# Designing a helical minibinder against CCDC42

The target is coiled-coil domain containing 42 (CCDC42), from the mammalian group Boreoeutheria. The sequence used here may represent just one domain of the protein.

Target sequence: MARYKTLVSMHSDLMQSAQEGQEKIERAKARLARYMEEKDDEVLQHNNELARLQMRFDRARSDVIIWESRWAHIQNTAAKKTLLLGTIKMATLNLFQIVSKQLKETTEVSLEDTHKQLDMIQQFIQDLTDIWAEVKKKDQQQIRV

The site spans two helical stretches of the target, H73 to Q102 and L118 to D139. Hydrophobic residues such as L84, I88, L95, I98, F124, I125, L128 and W132 lie among polar and charged ones, including K80, K81 and T92. The binder has 75 residues and meets this surface with two helices.

Starting binder: SSEKLKAIGKALEKAEEDTAELIEALENAEEAFEKADNGENGSPEEAIKEIIEALQEFLRANRKARRSVEILGAL

Co-folded model of the target and the binder:
């Protein structure tokens, strides 16, 4: 009888200790589960932020590419305009030099004064037109064909 | 913006065409003077007429090219 009561008491103590150990295990599991959930939420939040930063970077990069293309077009157009204007001035000067040679004049007109060069070409045309008209009148009076 | 770029492109193309016509008019005027100097015309009257016509065409092409470049610069 006494030996049996001692064994029952020892069994009860072991069962209580096991139950307390199990409760500690379950509390540790719950703490670990909360910690893992918190870390999963942090990872998700960081990944969302990375995605937003990538979108901002891609947009900024696209804007830079668009602006660089516009700038290149502006610079190219400005260069072509300058070249075309220079071509007009050069053609005018070349023709003016030929006209001046025909007049046997020492040029007093600046090589940079395109408006005066054009005025002198126009005057030369008028002078030639007047001469041509006079020659044509004499031919009609003297020679009838 | 896209419409402005298209207008600039058209104005540039026009200015390039008009400037090329001006250079052609210059070359034709140079040729008229050379023919007169070489006596390749049938008469002095024909030589003077060709020079007058080439110079008048040059002045018209010059005004046209300058207007086209000016329009381009206004855009």
């Amino acid at each position: 009888m006494a030996r049996y009561k001692t064994l029952v008491s020892m069994h009860s103590d072991l069962m209580q200790s096991a139950q307390e150990g199990q409760e500690k295990i379950e509390r540790a599991k719950a703490r670990l589960a909360r910690y893992m959930e918190e870390k999963d939420d942090e990872v998700l939040q960081h990944n969302n932020e990375l995605a937003r930063l990538q979108m901002r970077f891609d947009r900024a990069r696209s804007d830079v590419i668009i602006w660089e293309s516009r700038w290149a077009h502006i610079q190219n157009t400005a260069a072509k305009k300058t070249l075309l204007l220079g071509t007009i001035k050069m053609a005018t000067l070349n023709l003016f030099q030929i006209v001046s040679k025909q007049l046997k004049e020492t040029t007093e007109v600046s090589l940079e004064d395109t408006h005066k060069q054009l005025d002198m070409i126009q005057q030369f045309i008028q002078d030639l037109t007047d001469i041509w008209a006079e020659v044509k009148k004499k031919d009609q009076q003297q020679i009838r064909v | 913006s896209s419409e402005k770029l298209k207008a600039i492109g058209k104005a540039l193309e026009k200015a390039e065409e008009d400037t090329a016509e001006l250079i052609e008019a210059l070359e034709n005027a140079e040729e008229a003077f050379e023919k007169a100097d070489n006596g390749e015309n049938g008469s002095p009257e024909e030589a003077i007429k060709e020079i007058i016509e080439a110079l008048q065409e040059f002045l018209r092409a010059n005004r046209k090219a300058r207007r086209s470049v000016e329009i381009l610069g206004a855009l």

All structures here are models, and the effects on binding are computed estimates that no experiment has checked. Each mutant is made from, and compared with, the best design so far, called the baseline. Substitutions always refer to the binder.

## The surface from K80 to I98

G73A leaves predicted binding essentially unchanged. Near the end of the binder's second helix, glycine and alanine alike only graze the target's K81. Alanine generally favors a helix more than glycine does, but neither this nor a new contact between binder I8 and target T77 yields a clear benefit. The starting design remains the baseline.

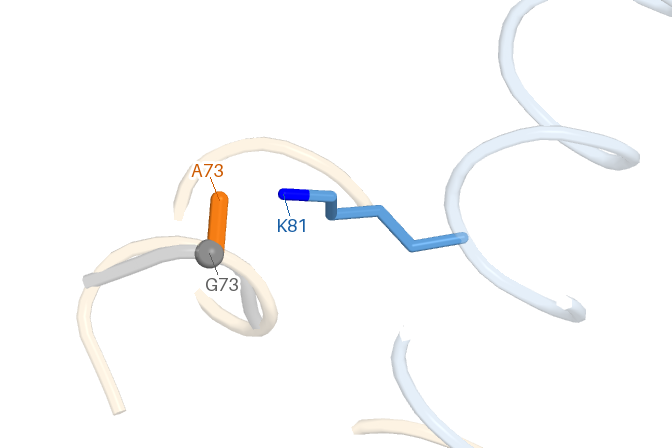
G73A beside target K81, with the old side chain in gray, the new one in orange and target residues in blue. Throughout, dashed lines are the polar contacts of just the one model drawn; the text follows the consensus of the predictions, so the two can differ.

L22V, in the first helix, also makes little difference to predicted affinity. Leucine rests against target I88 and A91, whereas the shorter valine only brushes A91. New contacts elsewhere, from binder L5 to target H73 and binder L72 to target T77, may offset the loss. The baseline keeps L22.

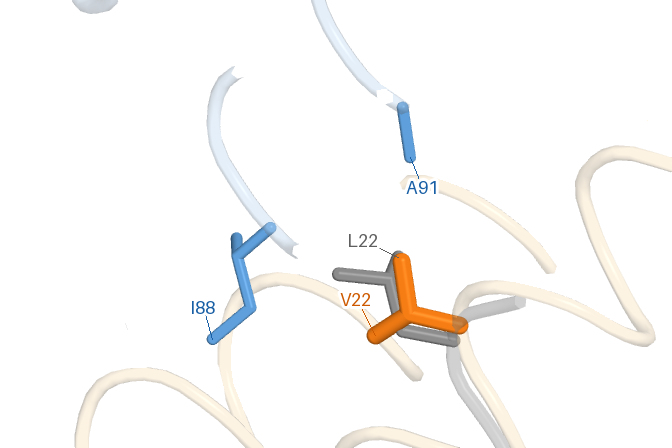
L22V with target I88 and A91.

The double mutant E16K and R66Q underperforms in silico and is dropped. In the baseline, binder E16 forms a salt bridge with target K80 and touches L84, while binder R66 lies against target I88. Lysine at position 16 could turn attraction into repulsion, and glutamine shortens the side chain at 66. The mutant cannot be placed reliably on the target, however, and the two effects cannot be separated.

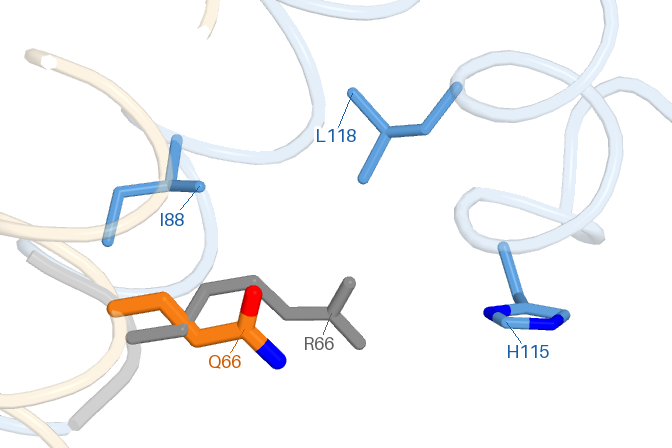
R66Q, one of the two substitutions, with target I88, H115 and L118.

With L26F, predicted affinity increases greatly. In the binder's first helix, L26 contacts target A91, N94 and L95. Phenylalanine keeps N94 and L95 but trades A91 for I98, and binder L5 picks up target H73. The broad ring probably covers the hydrophobic surface of L95 and I98 more fully than leucine can. This mutant becomes the baseline.

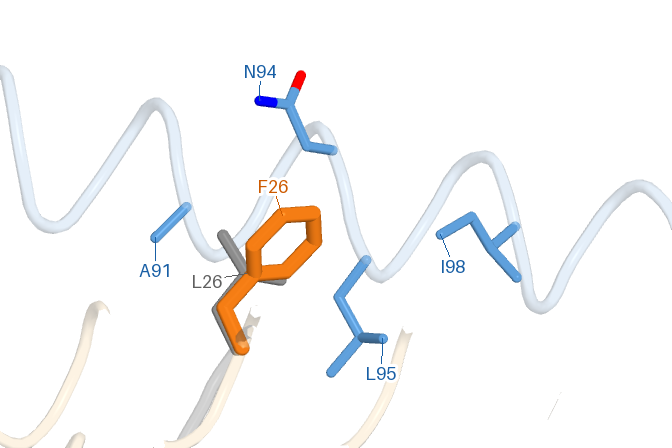
L26F with target A91, N94, L95 and I98.

## The margins at W132, K81 and T87

K49L brings a large predicted loss and is not kept. This second-helix position makes only marginal contact with target W132 as either lysine or leucine, so the added hydrophobicity finds little to bury. Farther away, binder L22 loses target A91 and binder V69 loses target L84 and L85, although binder I8 gains target T77. A shift in how the binder sits may matter more than the local contact.

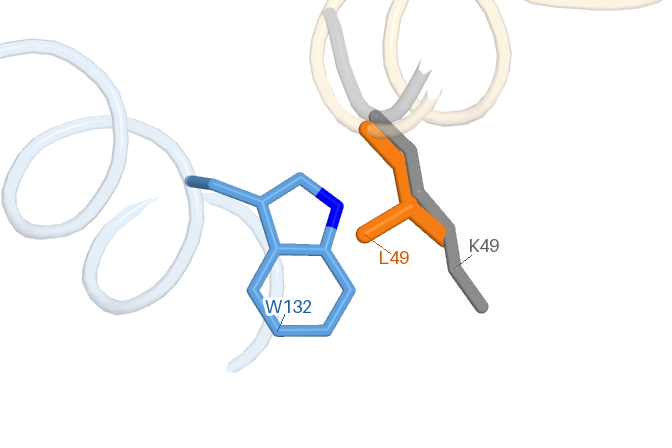
K49L beside target W132.

G73A, now made alongside F26, is predicted to bind much more weakly. Alanine sits closer against target K81 than glycine does, but binder V69 loses K81 and binder E30 loses target I98. Since the same substitution is neutral in the starting design, its effect seems to depend on context, and these contacts do not fully explain it. G73 stays.

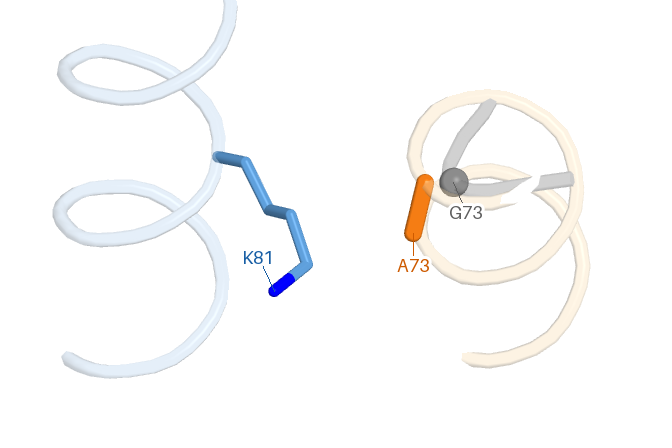
G73A and target K81, in the design carrying F26.

Predicted binding is reduced by I23S. In the first helix, isoleucine lies against target T87, which the small, polar serine scarcely reaches. Threonine has a methyl group as well as a hydroxyl, so it can make a useful nonpolar contact, and giving that up is a plausible cost. New contacts from binder I8 and L72 to target T77 do not compensate, and I23 is retained.

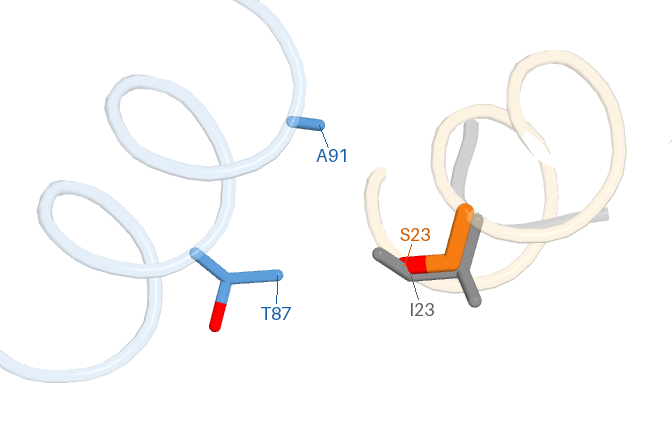
I23S with target T87 and A91.

## The hydrophobic center around L95 and I125

Together, F58L and L59H cause a steep drop in predicted affinity. These second-helix neighbors face different stretches of the target: F58 meets A91, T92 and L95, while L59 meets I121, Q122 and I125. The pair of substitutions removes a large ring and puts a polar group against a mostly nonpolar patch. Either could be responsible, and the mutant's placement is too uncertain to say more. Neither is kept.

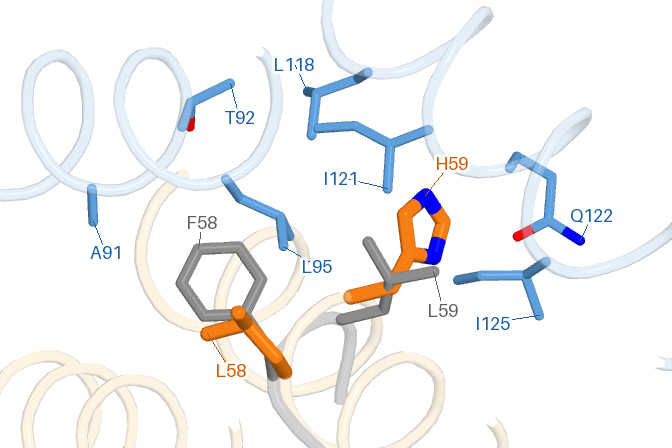
F58L and L59H with target A91, T92, L95, L118, I121, Q122 and I125.

L55I underperforms the baseline by a wide margin in silico. Binder L55 bridges the two target stretches by touching L95, F124 and I125, and the mutant gives no dependable binding arrangement. Isoleucine has the same atoms as leucine but branches at the beta carbon, next to the backbone. The result suggests that shape matters here as well as hydrophobicity, and leucine stays.

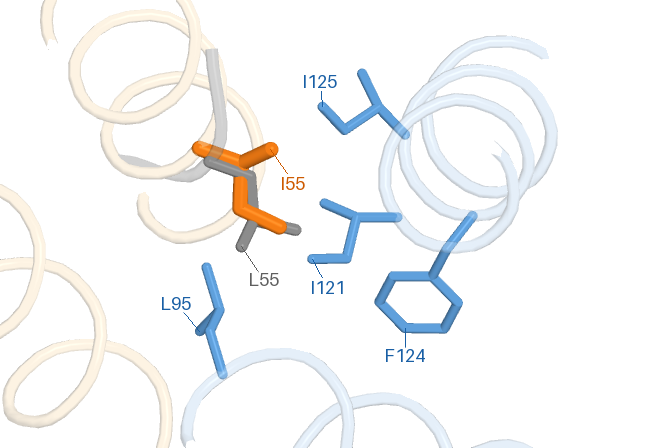
L55I, with the mutant laid onto the baseline's pose, among target L95, I121, F124 and I125.

## Along I98, L128 and W132

For E30F, predicted binding is sharply reduced. Binder E30 lies against target I98, which might seem a good partner for a ring. But binder F26 and F33 already touch I98, so another phenylalanine could crowd them, and it also removes a charge well suited to water. This is conjecture, because the modeled complex is unreliable. The baseline keeps E30.

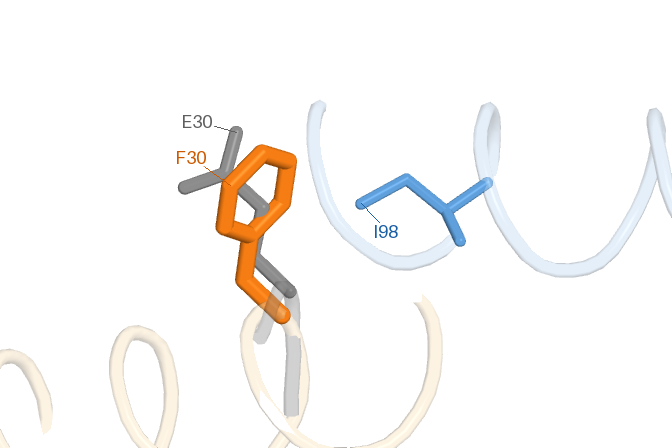
E30F beside target I98.

I52L produces a large predicted loss as well and is discarded. In the second helix, I52 fits against target L128 and T129, while the leucine mutant has no well-defined position on the target. This swap is the reverse of L55I, so neither isomer is simply preferable. Each position probably needs its branch at a particular distance from the backbone.

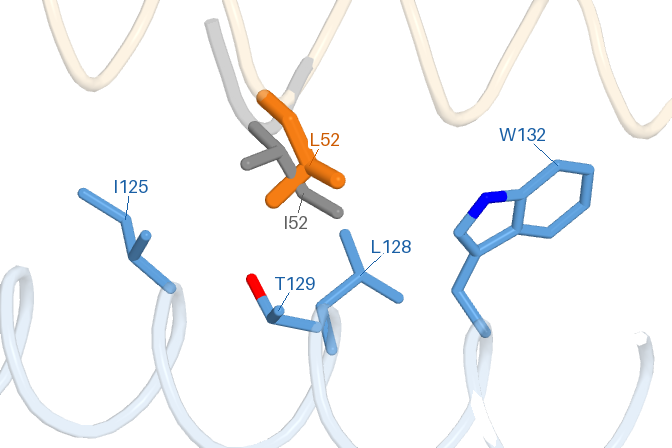
I52L with target I125, L128, T129 and W132.

The E45F mutant is predicted to bind far more weakly. At the start of the second helix, E45 touches target V135 and sits near the like-charged D139. Phenylalanine would remove that possible repulsion, but it adds a bulky hydrophobic group at the edge of the site, where it may fit poorly. No trustworthy arrangement emerges to check this, and E45 stays.

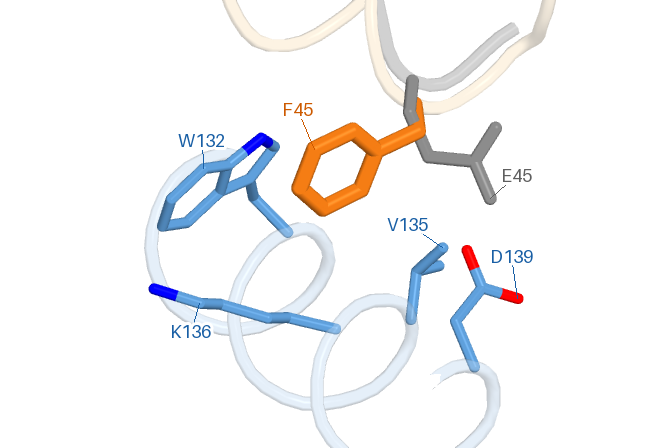
E45F with target W132, V135, K136 and D139.

With F33I, predicted affinity decreases markedly. From late in the first helix, F33 reaches target I98, Q102 and F124. Isoleucine keeps I98 and Q102 but falls short of F124, which suggests that the ring is valuable for linking the two target stretches. Gains elsewhere, including a hydrogen bond from binder D37 to target Q102, do not make up the difference. F33 is retained.

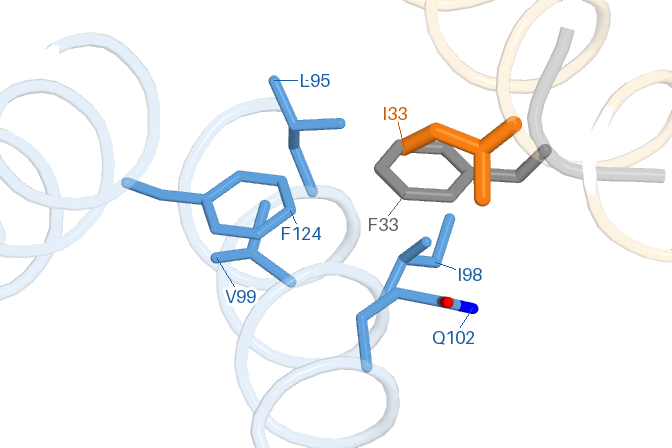
F33I with target L95, I98, V99, Q102 and F124.

## From H73 to L95

Combining L5Y and F58M greatly reduces predicted binding, and both are dropped. In the baseline, binder L5 touches target H73 at one end of the site, while binder F58 covers target A91, T92 and L95 in the middle. The mutant's contacts cannot be read with confidence. Flexible methionine may be a poor substitute for a flat ring, but tyrosine could also be at fault, since neither substitution is tested alone.

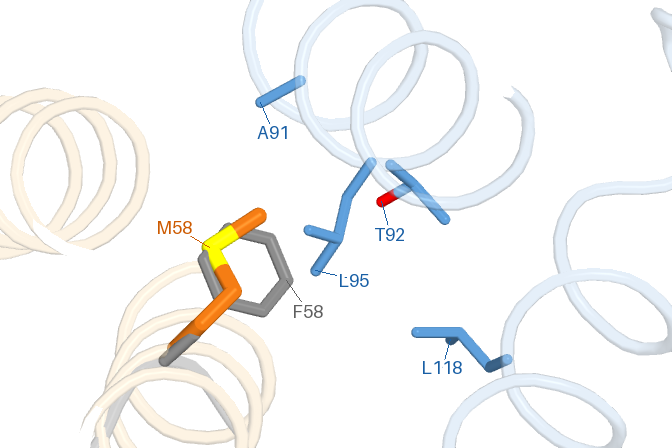
F58M, one of the two substitutions, with target A91, T92, L95 and L118.

The double mutant L5M and T19V outperforms the baseline in silico. Both positions are in the first helix. M5 touches target H73 just as leucine does, while V19 keeps threonine's contacts with target L84 and T87 and adds I88. Valine resembles threonine with a methyl in place of the hydroxyl, which should suit this largely nonpolar patch. That is a plausible explanation, although the predicted gain belongs to the pair. The new baseline carries M5, V19 and F26.

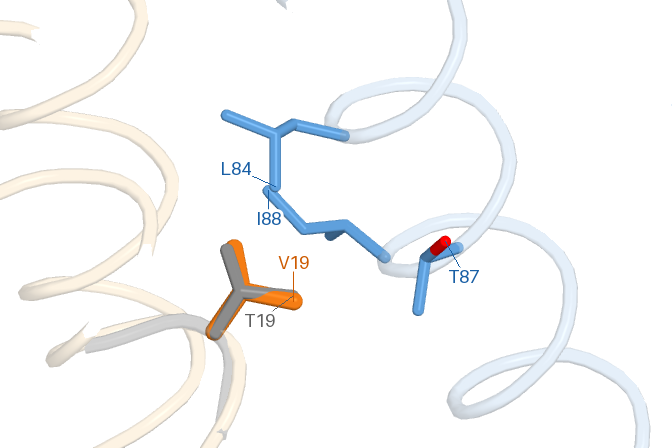
T19V, one of the two substitutions, with target L84, T87 and I88.

## Positions facing W132, K81 and L95

Predicted affinity holds about steady with E45A. In this baseline, E45 touches target W132 and V135 and lies near D139. Alanine gives up those contacts and the like-charge pairing, and the mutant instead shows a backbone hydrogen bond to W132. Taken with E45F, this suggests that the position tolerates a small side chain more readily than a bulky ring. The baseline keeps E45.

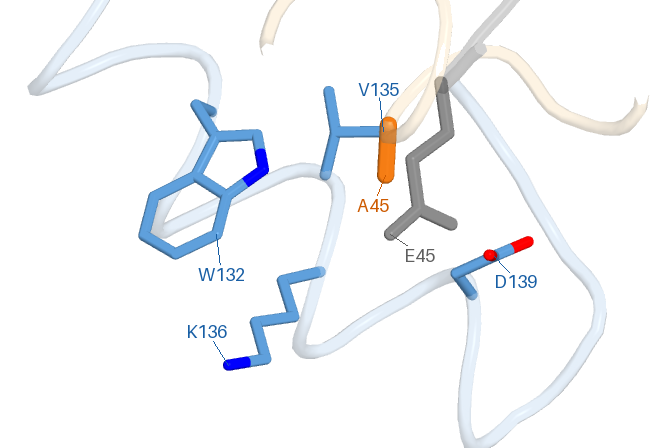
E45A with target W132, V135, K136 and D139.

When G73A is made in this baseline, predicted binding is effectively unchanged. Both residues only skim target K81, and binder V69 loses its contact with that lysine. The added methyl offers no predicted advantage in any of the backgrounds tested, so glycine remains.

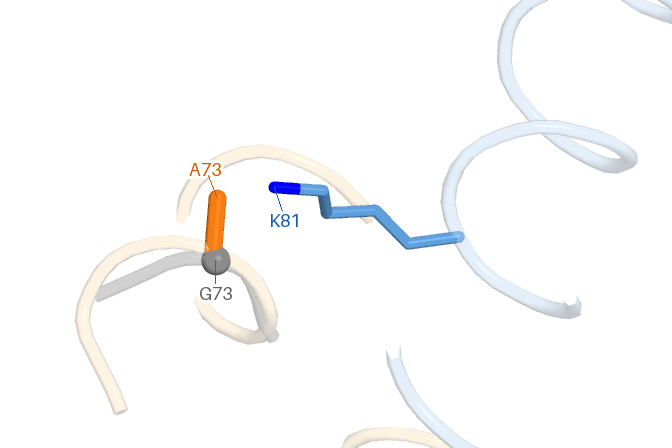
G73A and target K81, in the design carrying M5, V19 and F26.

A29F results in a predicted loss and is not adopted. In the first helix, A29 hardly reaches target L95, whereas phenylalanine contacts both L95 and I98. Meanwhile, binder E30 loses target I98 and binder F33 loses target F124. The new ring appears to compete with its neighbors for the same surface. The contact between F33 and F124 is the one that F33I also gives up.

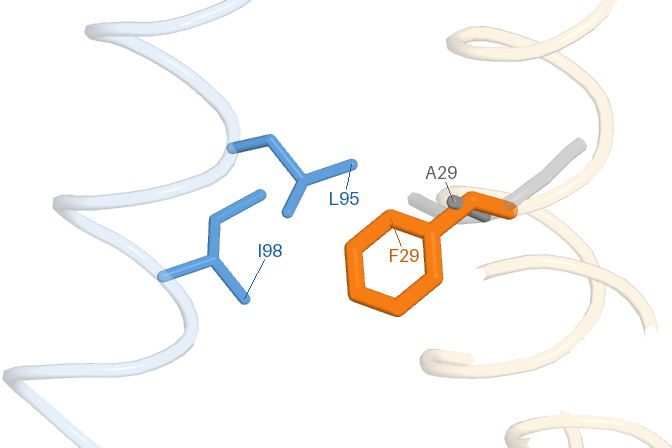
A29F with target L95 and I98.

## The complete interface

The best design overall carries L5M, T19V and L26F. It is predicted to bind much more tightly than the starting design, and its interface is modeled with confidence.

Final binder: SSEKMKAIGKALEKAEEDVAELIEAFENAEEAFEKADNGENGSPEEAIKEIIEALQEFLRANRKARRSVEILGAL

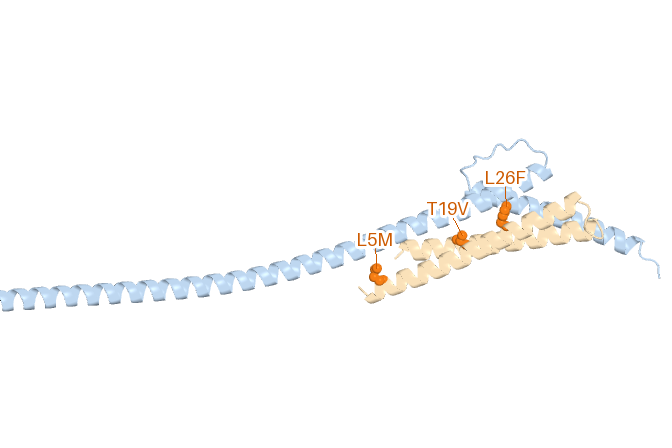
The final complex, with the target in pale blue, the binder in pale orange and the side chains that differ from the start as orange spheres.

The predictions favor a continuous hydrophobic face fitted closely to both target stretches. On the binder's first helix, that means aromatic rings at 26, against target L95 and I98, and at 33, reaching target F124. They also favor nonpolar side chains near target L84, T87 and I88: isoleucine at 23 and valine at 19, the latter tested only together with M5.

On the second helix, the predictions favor isoleucine at 52 against target L128 and T129, and leucine at 55 against target L95, F124 and I125. F58 and L59 look worth preserving, although the evidence comes from double mutants, as it does for E16 and R66. Binder N62 supplies a hydrogen bond to target T92, but its contribution is untested. Binder positions 22 and 45 each accept a smaller residue with little predicted change.

The models argue against adding rings at binder positions 29, 30 and 45, replacing K49 with leucine, shrinking I23 or F33, and treating leucine and isoleucine as interchangeable. They favor extra hydrophobic bulk only where it fits the target without disturbing the contacts around it.